Scientist: The target is an MmpS family transport accessory protein from Mycobacterium, possibly just one domain of it.

Its sequence is: MADRPLLPPSSETIRYQVNGSPGVAAYLNYAIDYTQQYQTNVPLPWTKEFTVPPGQVYVLSAQSSGTGSITCTISIDGKVVSNMTSTGTPARAACSH

The starting design, an 89-residue minibinder, is: MTEKEAQDMLAKVNNKALREVGRVKRHKEDYTRKDLERIKRRLYRNFDRAAKEVAAAPESPKQEEAFKSIIGVNGDFLSAPVAVLMAIN

Predicted structure:
């Protein structure tokens, strides 16, 4: 009993992607492990990959620096699960799963 | 208050929202639609309380503009876990 391993916990590989114009996002926010991460003046394109247990809440949002466009994408194990493109002054996009 | 402090205050509220929505998502059989609506209202109320503090803190017009942007970006961030919450059936 003690030396029979449980199946390893499954995990998911998450990829966050942001692109847009102008090529700098004024603000970029995302969730890893139930914790908001935030950055300012982020060069685009931007990508972040990480591995977490399944069933978390995935969030990615960004705002352009001025008039332009923002596209966000969330992929889980290589499959796109959320994608959004916005334009505006500033453009703001948010992706979640 | 600095811009970092304003951001950190709103991020703290958003982190609690992420954790709560995560718990609901993992235990979805325990929640009715009415429960989800109640949680949504509480998440926004908690955010609005913190946003009110941030909105009252500027000491210059330049800081006021910066804090409005910070509130907007973090409110947009919160809408994502709320959307996940409301999609739970």
């Amino acid at each position: 009993m003690a030396d029979r391993p449980l199946l390893p916990p499954s995990s998911e590989t998450i990829r966050y992607q942001v692109n847009g114009s102008p090529g700098v996002a004024a603000y970029l926010n995302y969730a890893i492990d139930y914790t908001q991460q935030y950055q300012t003046n982020v060069p685009l394109p931007w990508t972040k990959e990480f591995t977490v247990p399944p069933g978390q809440v995935y969030v990615l949002s960004a705002q352009s620096s001025g008039t332009g466009s923002i596209t966000c994408t969330i992929s889980i194990d290589g499959k796109v699960v959320s994608n959004m493109t916005s334009t505006g002054t500033p453009a703001r996009a948010a992706c979640s799963h | 208050m600095t811009e970092k402090e304003a951001q950190d205050m709103l991020a703290k509220v958003n982190n609690k929202a992420l954790r709560e929505v995560g718990r609901v998502k993992r235990h979805k059989e325990d929640y009715t639609r009415k429960d989800l609506e109640r949680i949504k209202r509480r998440l926004y109320r908690n955010f609005d309380r913190a946003a009110k503090e941030v909105a009252a803190a500027p000491e210059s017009p330049k800081q006021e503009e910066a804090f409005k942007s910070i509130i907007g970006v973090n409110g947009d961030f919160l809408s994502a876990p709320v959307a996940v919450l409301m999609a739970i059936n």

Where does it sit?

Colleague: Its helices 1 and 3 lie against target strands carrying Y27, N29, A31, Q36, Y38, V59 and R92, and against loop residues Y34, Q56 and V57. All structures and binding outcomes here are computed rather than measured. Each round changes the template, meaning the best design so far.

Scientist: Does F77->W, in helix 3, make a better binder?

Colleague: No, it is predicted to be poorer. The binder's F77 rests on target N29, Y30, A31, Q36 and V59. Tryptophan trades Y30 for S61, while the hydrogen bonds from binder D8 to target Y38 and binder N14 to target Q36 disappear. The larger ring may unsettle helix 1.

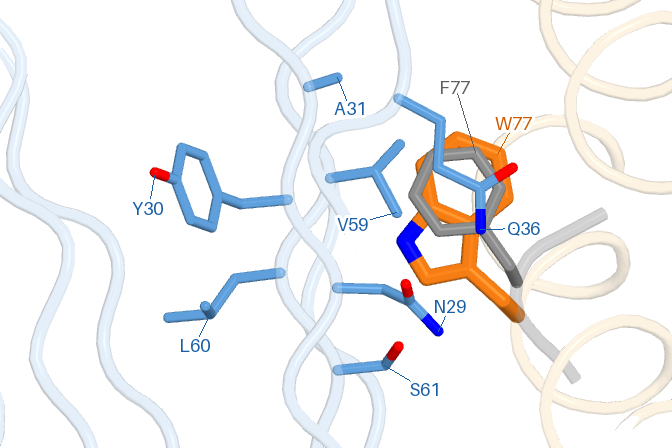
F77->W near target N29, A31, Q36, V59 and S61, with the old side chain gray, the new one orange and target residues blue. Dashes in these pictures mark polar contacts in a single prediction; the text goes by what most predictions agree on, which may be fewer bonds.

Scientist: Does binding rise after Q7->E + L18->E, both in helix 1?

Colleague: No, predicted binding falls sharply, and the binder has no reliable placement. In the template, Q7 leans on target Y38, and L18 nestles among target A31, Y34, T35 and V57. Burying a charge in that largely nonpolar patch is probably costly, though neither change is tested alone.

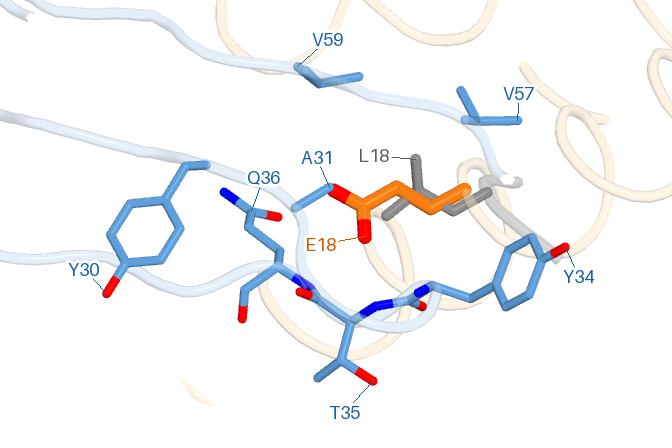
L18->E, overlaid on the earlier pose, near target A31, Y34, T35 and V57.

Scientist: Does Q7->V + N15->Y gain or lose affinity?

Colleague: It loses a great deal of predicted affinity. The binder's N15, in helix 1, normally touches target T35 and hydrogen-bonds to the Q36 backbone. Now the pose moves, neither new residue keeps a stable contact, and binder L18 leaves target A31 and T35. Tyrosine may be too bulky beside that strand, but valine could share the blame.

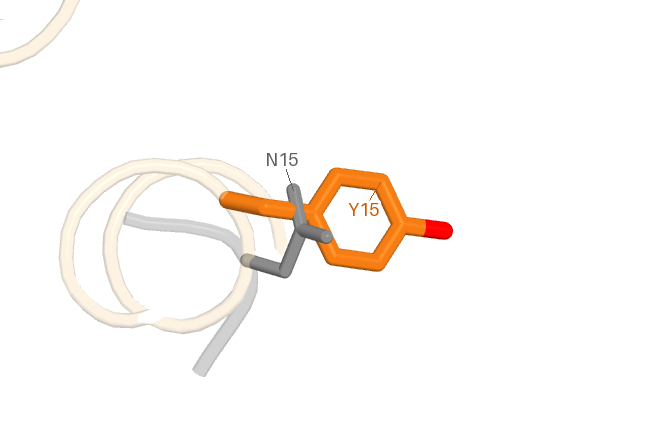
N15->Y, with the old binder overlaid on the new pose and no target residue near enough to draw.

Scientist: Does S69->D + A83->K, in helix 3, raise binding?

Colleague: It does in the prediction, and this becomes the template. The binder's S69 touches target Y27; aspartate keeps that contact and reaches Q63, whose amide suits a carboxylate. Binder position 83 only grazes target S96, before and after. The new contact points toward D69, but the two changes aren't separated.

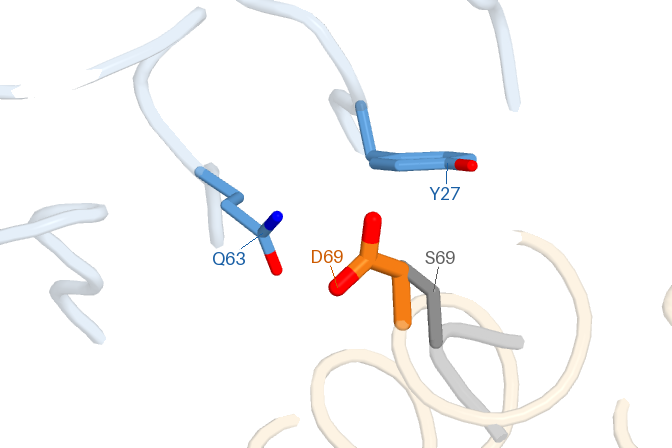
S69->D beside target Y27 and Q63.

Scientist: Does L18->F + A66->E hold the target more tightly?

Colleague: Seemingly not; its modelled grip loosens greatly. At binder position 18, phenylalanine keeps target A31, Y34 and V57 but swaps T35 for V59. Position 66, in helix 3, hardly reaches target Y27 either way. A rigid ring might fit less well than leucine, though such modest contact changes don't explain so large a drop.

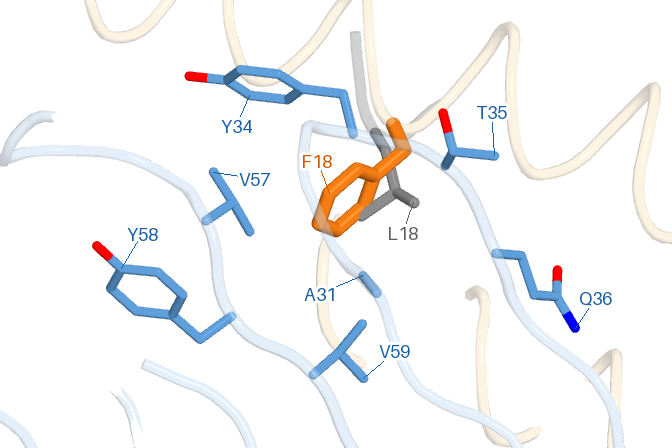
L18->F among target A31, Y34, T35, V57 and V59.

Scientist: Is the P81->L variant a stronger binder?

Colleague: Yes, it is predicted to be stronger, and it becomes the template. Both residues touch target V59 from helix 3. Elsewhere, binder V73 gains packing on target S61 and A62 and a backbone hydrogen bond to S61, while binder L18 loses target V57 and binder A80 loses its packing on V59 and S96. Proline disrupts helical hydrogen bonding, so leucine may let the helix settle better while keeping a nonpolar contact.

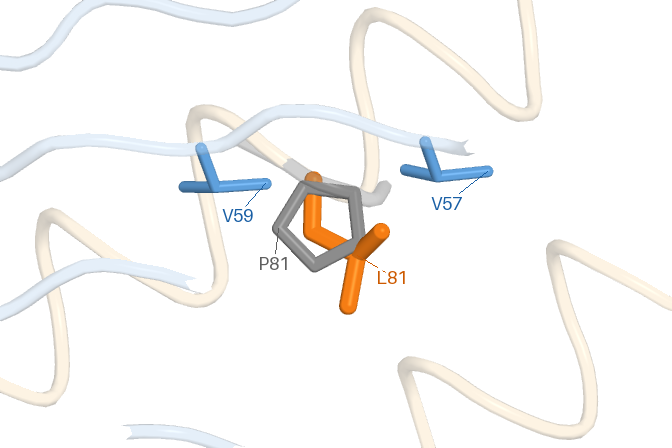
P81->L next to target V57 and V59.

Scientist: Does L18->M + K25->R improve the binder?

Colleague: No, the predictions put it on par with the template, which stays. Methionine keeps leucine's contacts with target A31, Y34 and T35 and adds Q36. Further along helix 1, arginine keeps lysine's hydrogen bond to the target's Q56 backbone and adds one to G55. Both preserve the original chemistry, which probably explains the tolerance.

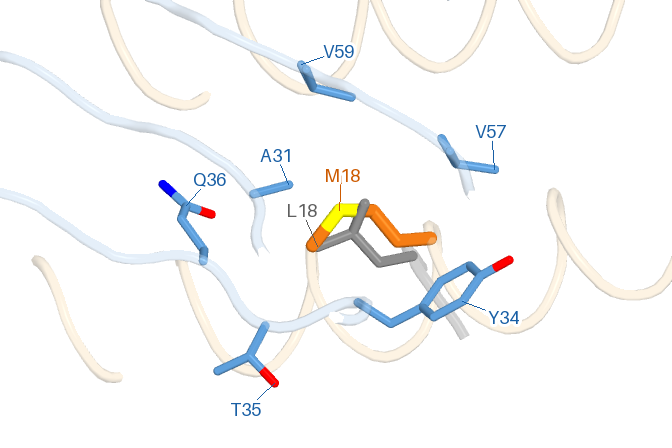
L18->M among target A31, Y34, T35 and Q36.

Scientist: Does binding go up with E3->D + D76->I?

Colleague: No, computed binding stays flat. In helix 1, binder position 3 loses its faint touch on target Y27. In helix 3, isoleucine gives up D76's salt bridge with target R92 and packs on S61, R92, A93 and A94. Binder D69 now pairs with R92, which may compensate.

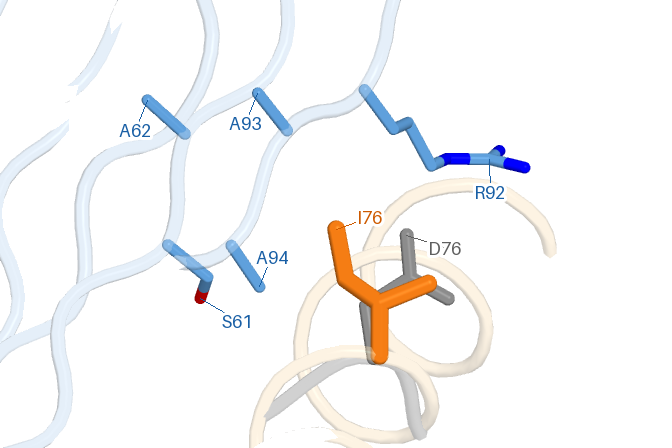
D76->I near target S61, R92, A93 and A94.

Scientist: What does G72->S + V73->F, in helix 3, do to affinity?

Colleague: Predicted affinity is conserved. Serine rests on target R92, which glycine only brushes. Phenylalanine keeps valine's packing on target Y27, S61 and A62 and spreads to L28, N29, Y38 and Q63. However, the backbone bond to S61 goes, as do the bonds from binder D8 and N14, while binder A11 and N15 make new ones to target Q36. Gains and losses may cancel.

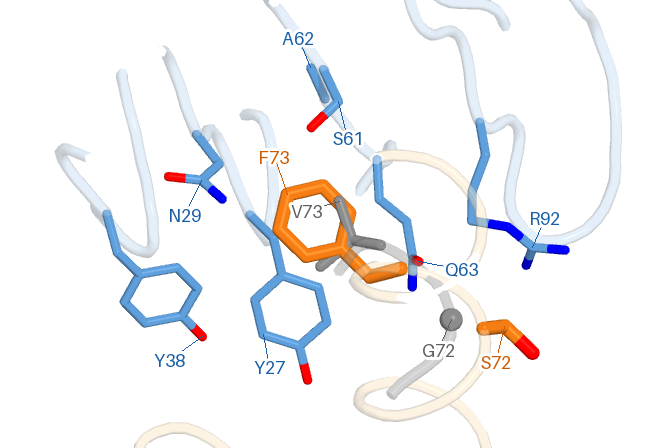
G72->S + V73->F near target Y27, N29, Y38, S61, Q63 and R92.

Scientist: Does D76->E raise binding?

Colleague: It doesn't; modelled binding is flat. The longer acid still lies against target R92 but no longer forms the salt bridge, which again passes to binder D69.

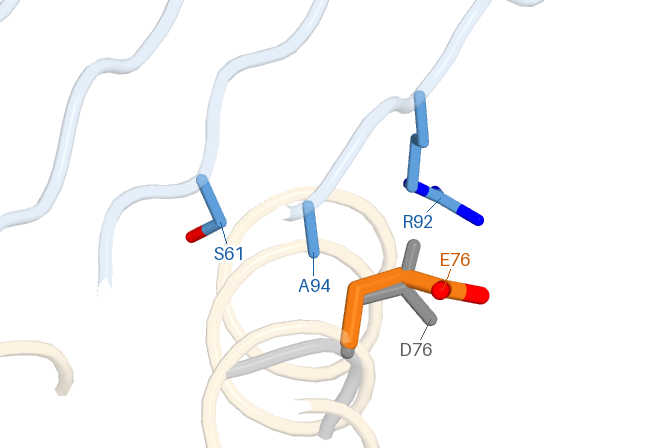
D76->E near target S61, R92 and A94.

Scientist: Does A11->R, in helix 1, tighten the hold?

Colleague: Seemingly not; the predicted grip is similar. Arginine keeps alanine's packing on target Q36 and Y38 and adds a hydrogen bond to the Q36 backbone. Binder Q7 gains a bond to target N29 as binder N74 loses one. There appears to be room for a long side chain, but no net reward.

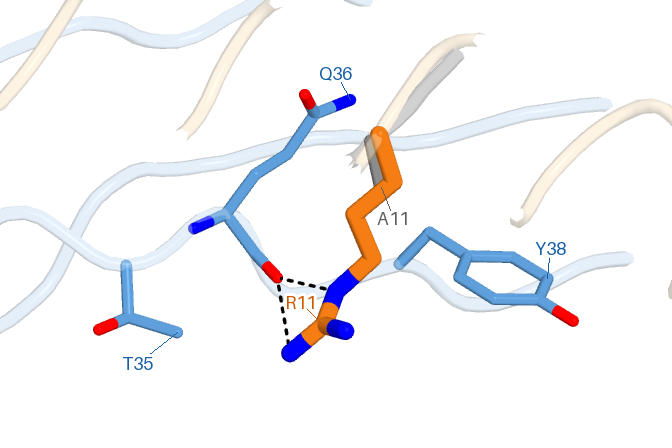
A11->R beside target T35, Q36 and Y38.

Scientist: Is Q7->N stronger than the template?

Colleague: No, they are computed to be equivalent. The shorter amide still leans on target Y38. Binder D8 loses its hydrogen bond to that tyrosine, so the bond looks dispensable.

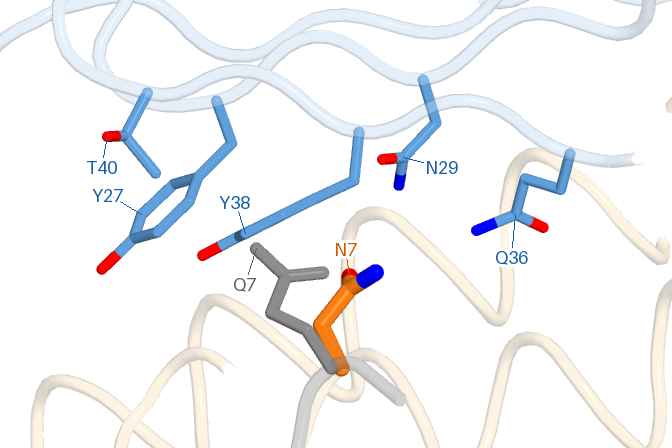
Q7->N near target Y27, N29, Q36 and Y38.

Scientist: Is F77->G a better binder?

Colleague: No, it is expected to be on par. The ring's packing on target N29, Y30, A31, Q36, V59 and S61 vanishes, and glycine merely skims V59, S61 and A94. Binder R19, V21 and V73 pick up target Y34, V57 and N29, respectively, but that hardly explains so painless a loss. Since tryptophan fared worse on the starting design, excess bulk may matter more here than a gap.

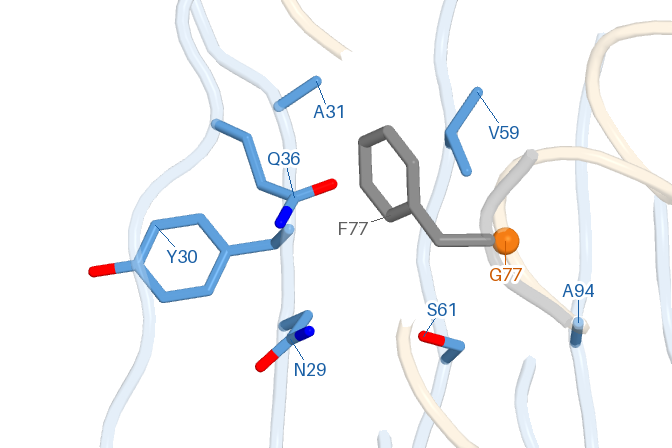
F77->G near target N29, Y30, A31, Q36, V59 and S61.

Scientist: Does binding rise with L18->T + F77->N?

Colleague: No, it falls in the prediction. Threonine keeps target Y34 and touches V57 but loses A31 and T35. Asparagine keeps packing only on target V59 and hydrogen-bonds to S61. Since glycine is tolerated at binder position 77, the missing ring alone is an unlikely cause. Shrinking L18, placing polar groups on a nonpolar patch, or both could be responsible.

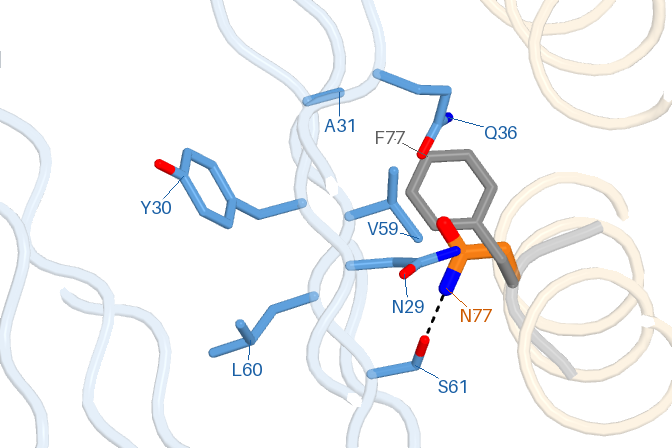
F77->N near target N29, A31, Q36, V59 and S61.

Scientist: Does N15->Q gain or lose affinity?

Colleague: Neither; modelled affinity is unchanged. Like asparagine, glutamine touches target T35 and hydrogen-bonds to the Q36 backbone. Either amide seems able to serve that strand.

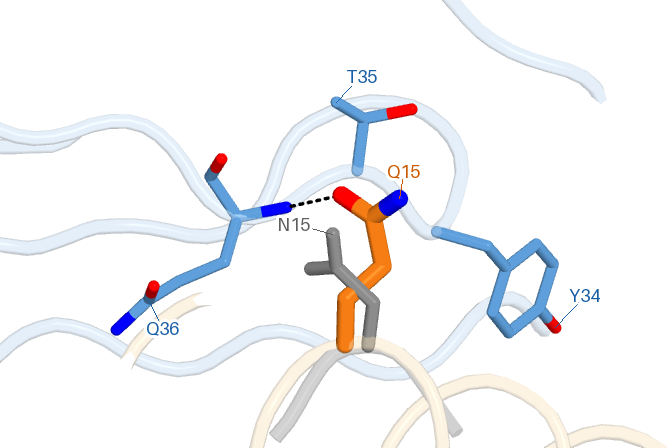
N15->Q beside target Y34, T35 and Q36.

Scientist: Does E3->K increase binding?

Colleague: It doesn't; predicted binding is level. Both side chains only graze target Y27, so this binder position is probably too peripheral for a charge reversal to matter.

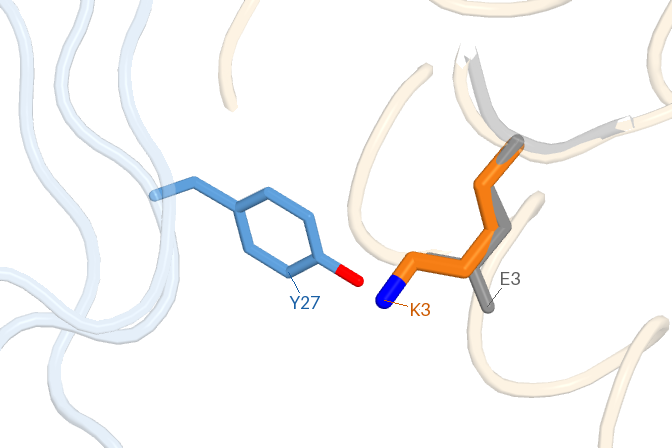
E3->K near target Y27.

Scientist: Does D76->N grip more tightly?

Colleague: Seemingly not; the computed grip is much the same. The neutral amide loses the salt bridge and only brushes target S61, R92, A93 and A94. Binder D69 takes over R92, as with every replacement at 76, suggesting that either acid can fill the role.

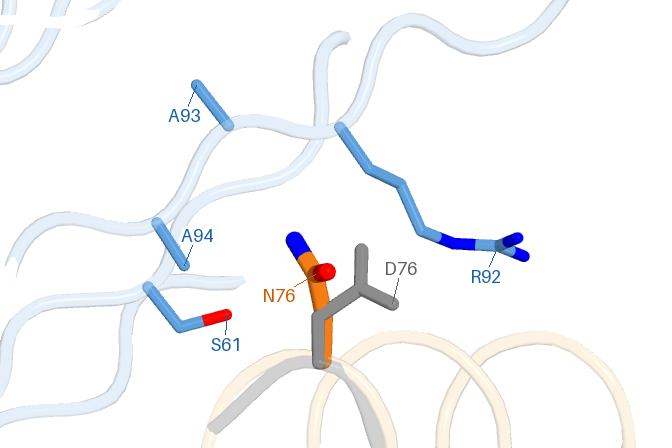
D76->N near target S61, R92, A93 and A94.

Scientist: Is Q7->M a stronger binder?

Colleague: No, it is predicted to be equivalent. Methionine lies on target Y38 just as glutamine does, so that contact apparently needs no amide.

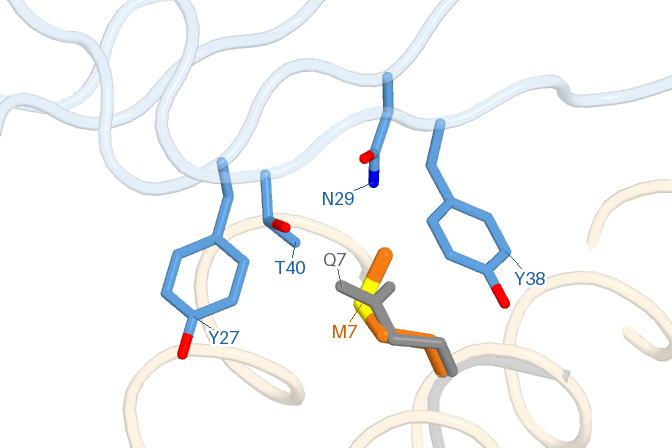
Q7->M near target Y27, N29 and Y38.

Scientist: Does Q7->L make a better binder?

Colleague: No, the predictions have them on par. Leucine keeps target Y38 and adds Y27, while binder N74 loses its hydrogen bond to target N29. This tolerance at binder position 7 casts more suspicion on L18->E and N15->Y in the earlier pairs, though glutamate and valine at 7 remain untested alone.

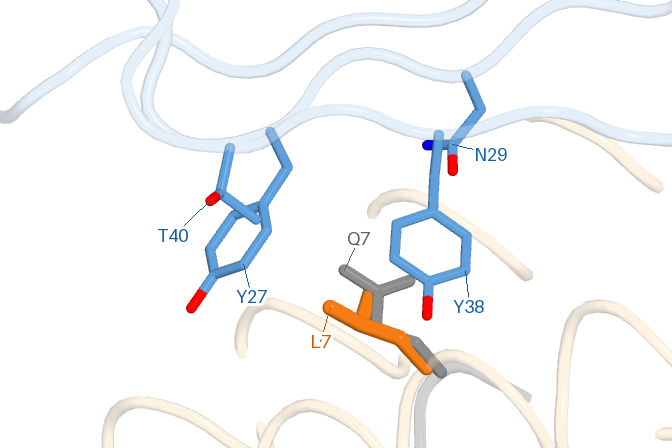
Q7->L near target Y27, N29 and Y38.

Scientist: Which design comes out best overall?

Colleague: The one carrying S69->D + P81->L + A83->K. It is predicted to bind far better than the start, with a confidently modelled interface in which binder D69 also hydrogen-bonds to target Q63.

Its sequence is: MTEKEAQDMLAKVNNKALREVGRVKRHKEDYTRKDLERIKRRLYRNFDRAAKEVAAAPESPKQEEAFKDIIGVNGDFLSALVKVLMAIN

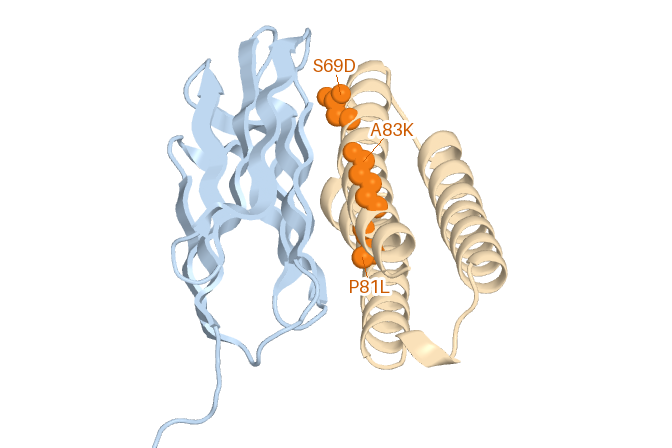
The whole final complex, with the target pale blue, the binder pale orange and side chains that differ from the start as orange spheres.

Scientist: So what does this target want from a binder?

Colleague: On binder helix 1, the predictions favor leucine or methionine at 18 against target A31, Y34 and T35, an amide at 15 for the Q36 backbone, and a long basic residue at 25 for the Q56 backbone. Positions 3, 7 and 11 accept some variety.

On binder helix 3, they favor leucine over proline at 81 against target V59, a nonpolar residue at 73 over Y27, S61 and A62, and aspartate at 69 beside Q63, although that gain came together with K83. An acid at 69 or 76 consistently meets target R92. Binder F77 covers much of the site yet proves replaceable by glycine.

They disfavor tryptophan at binder position 77. On the weaker evidence of paired changes, they also argue against glutamate, phenylalanine or threonine at 18, tyrosine at 15 and asparagine at 77. Extra contacts alone often leave predicted binding where it was.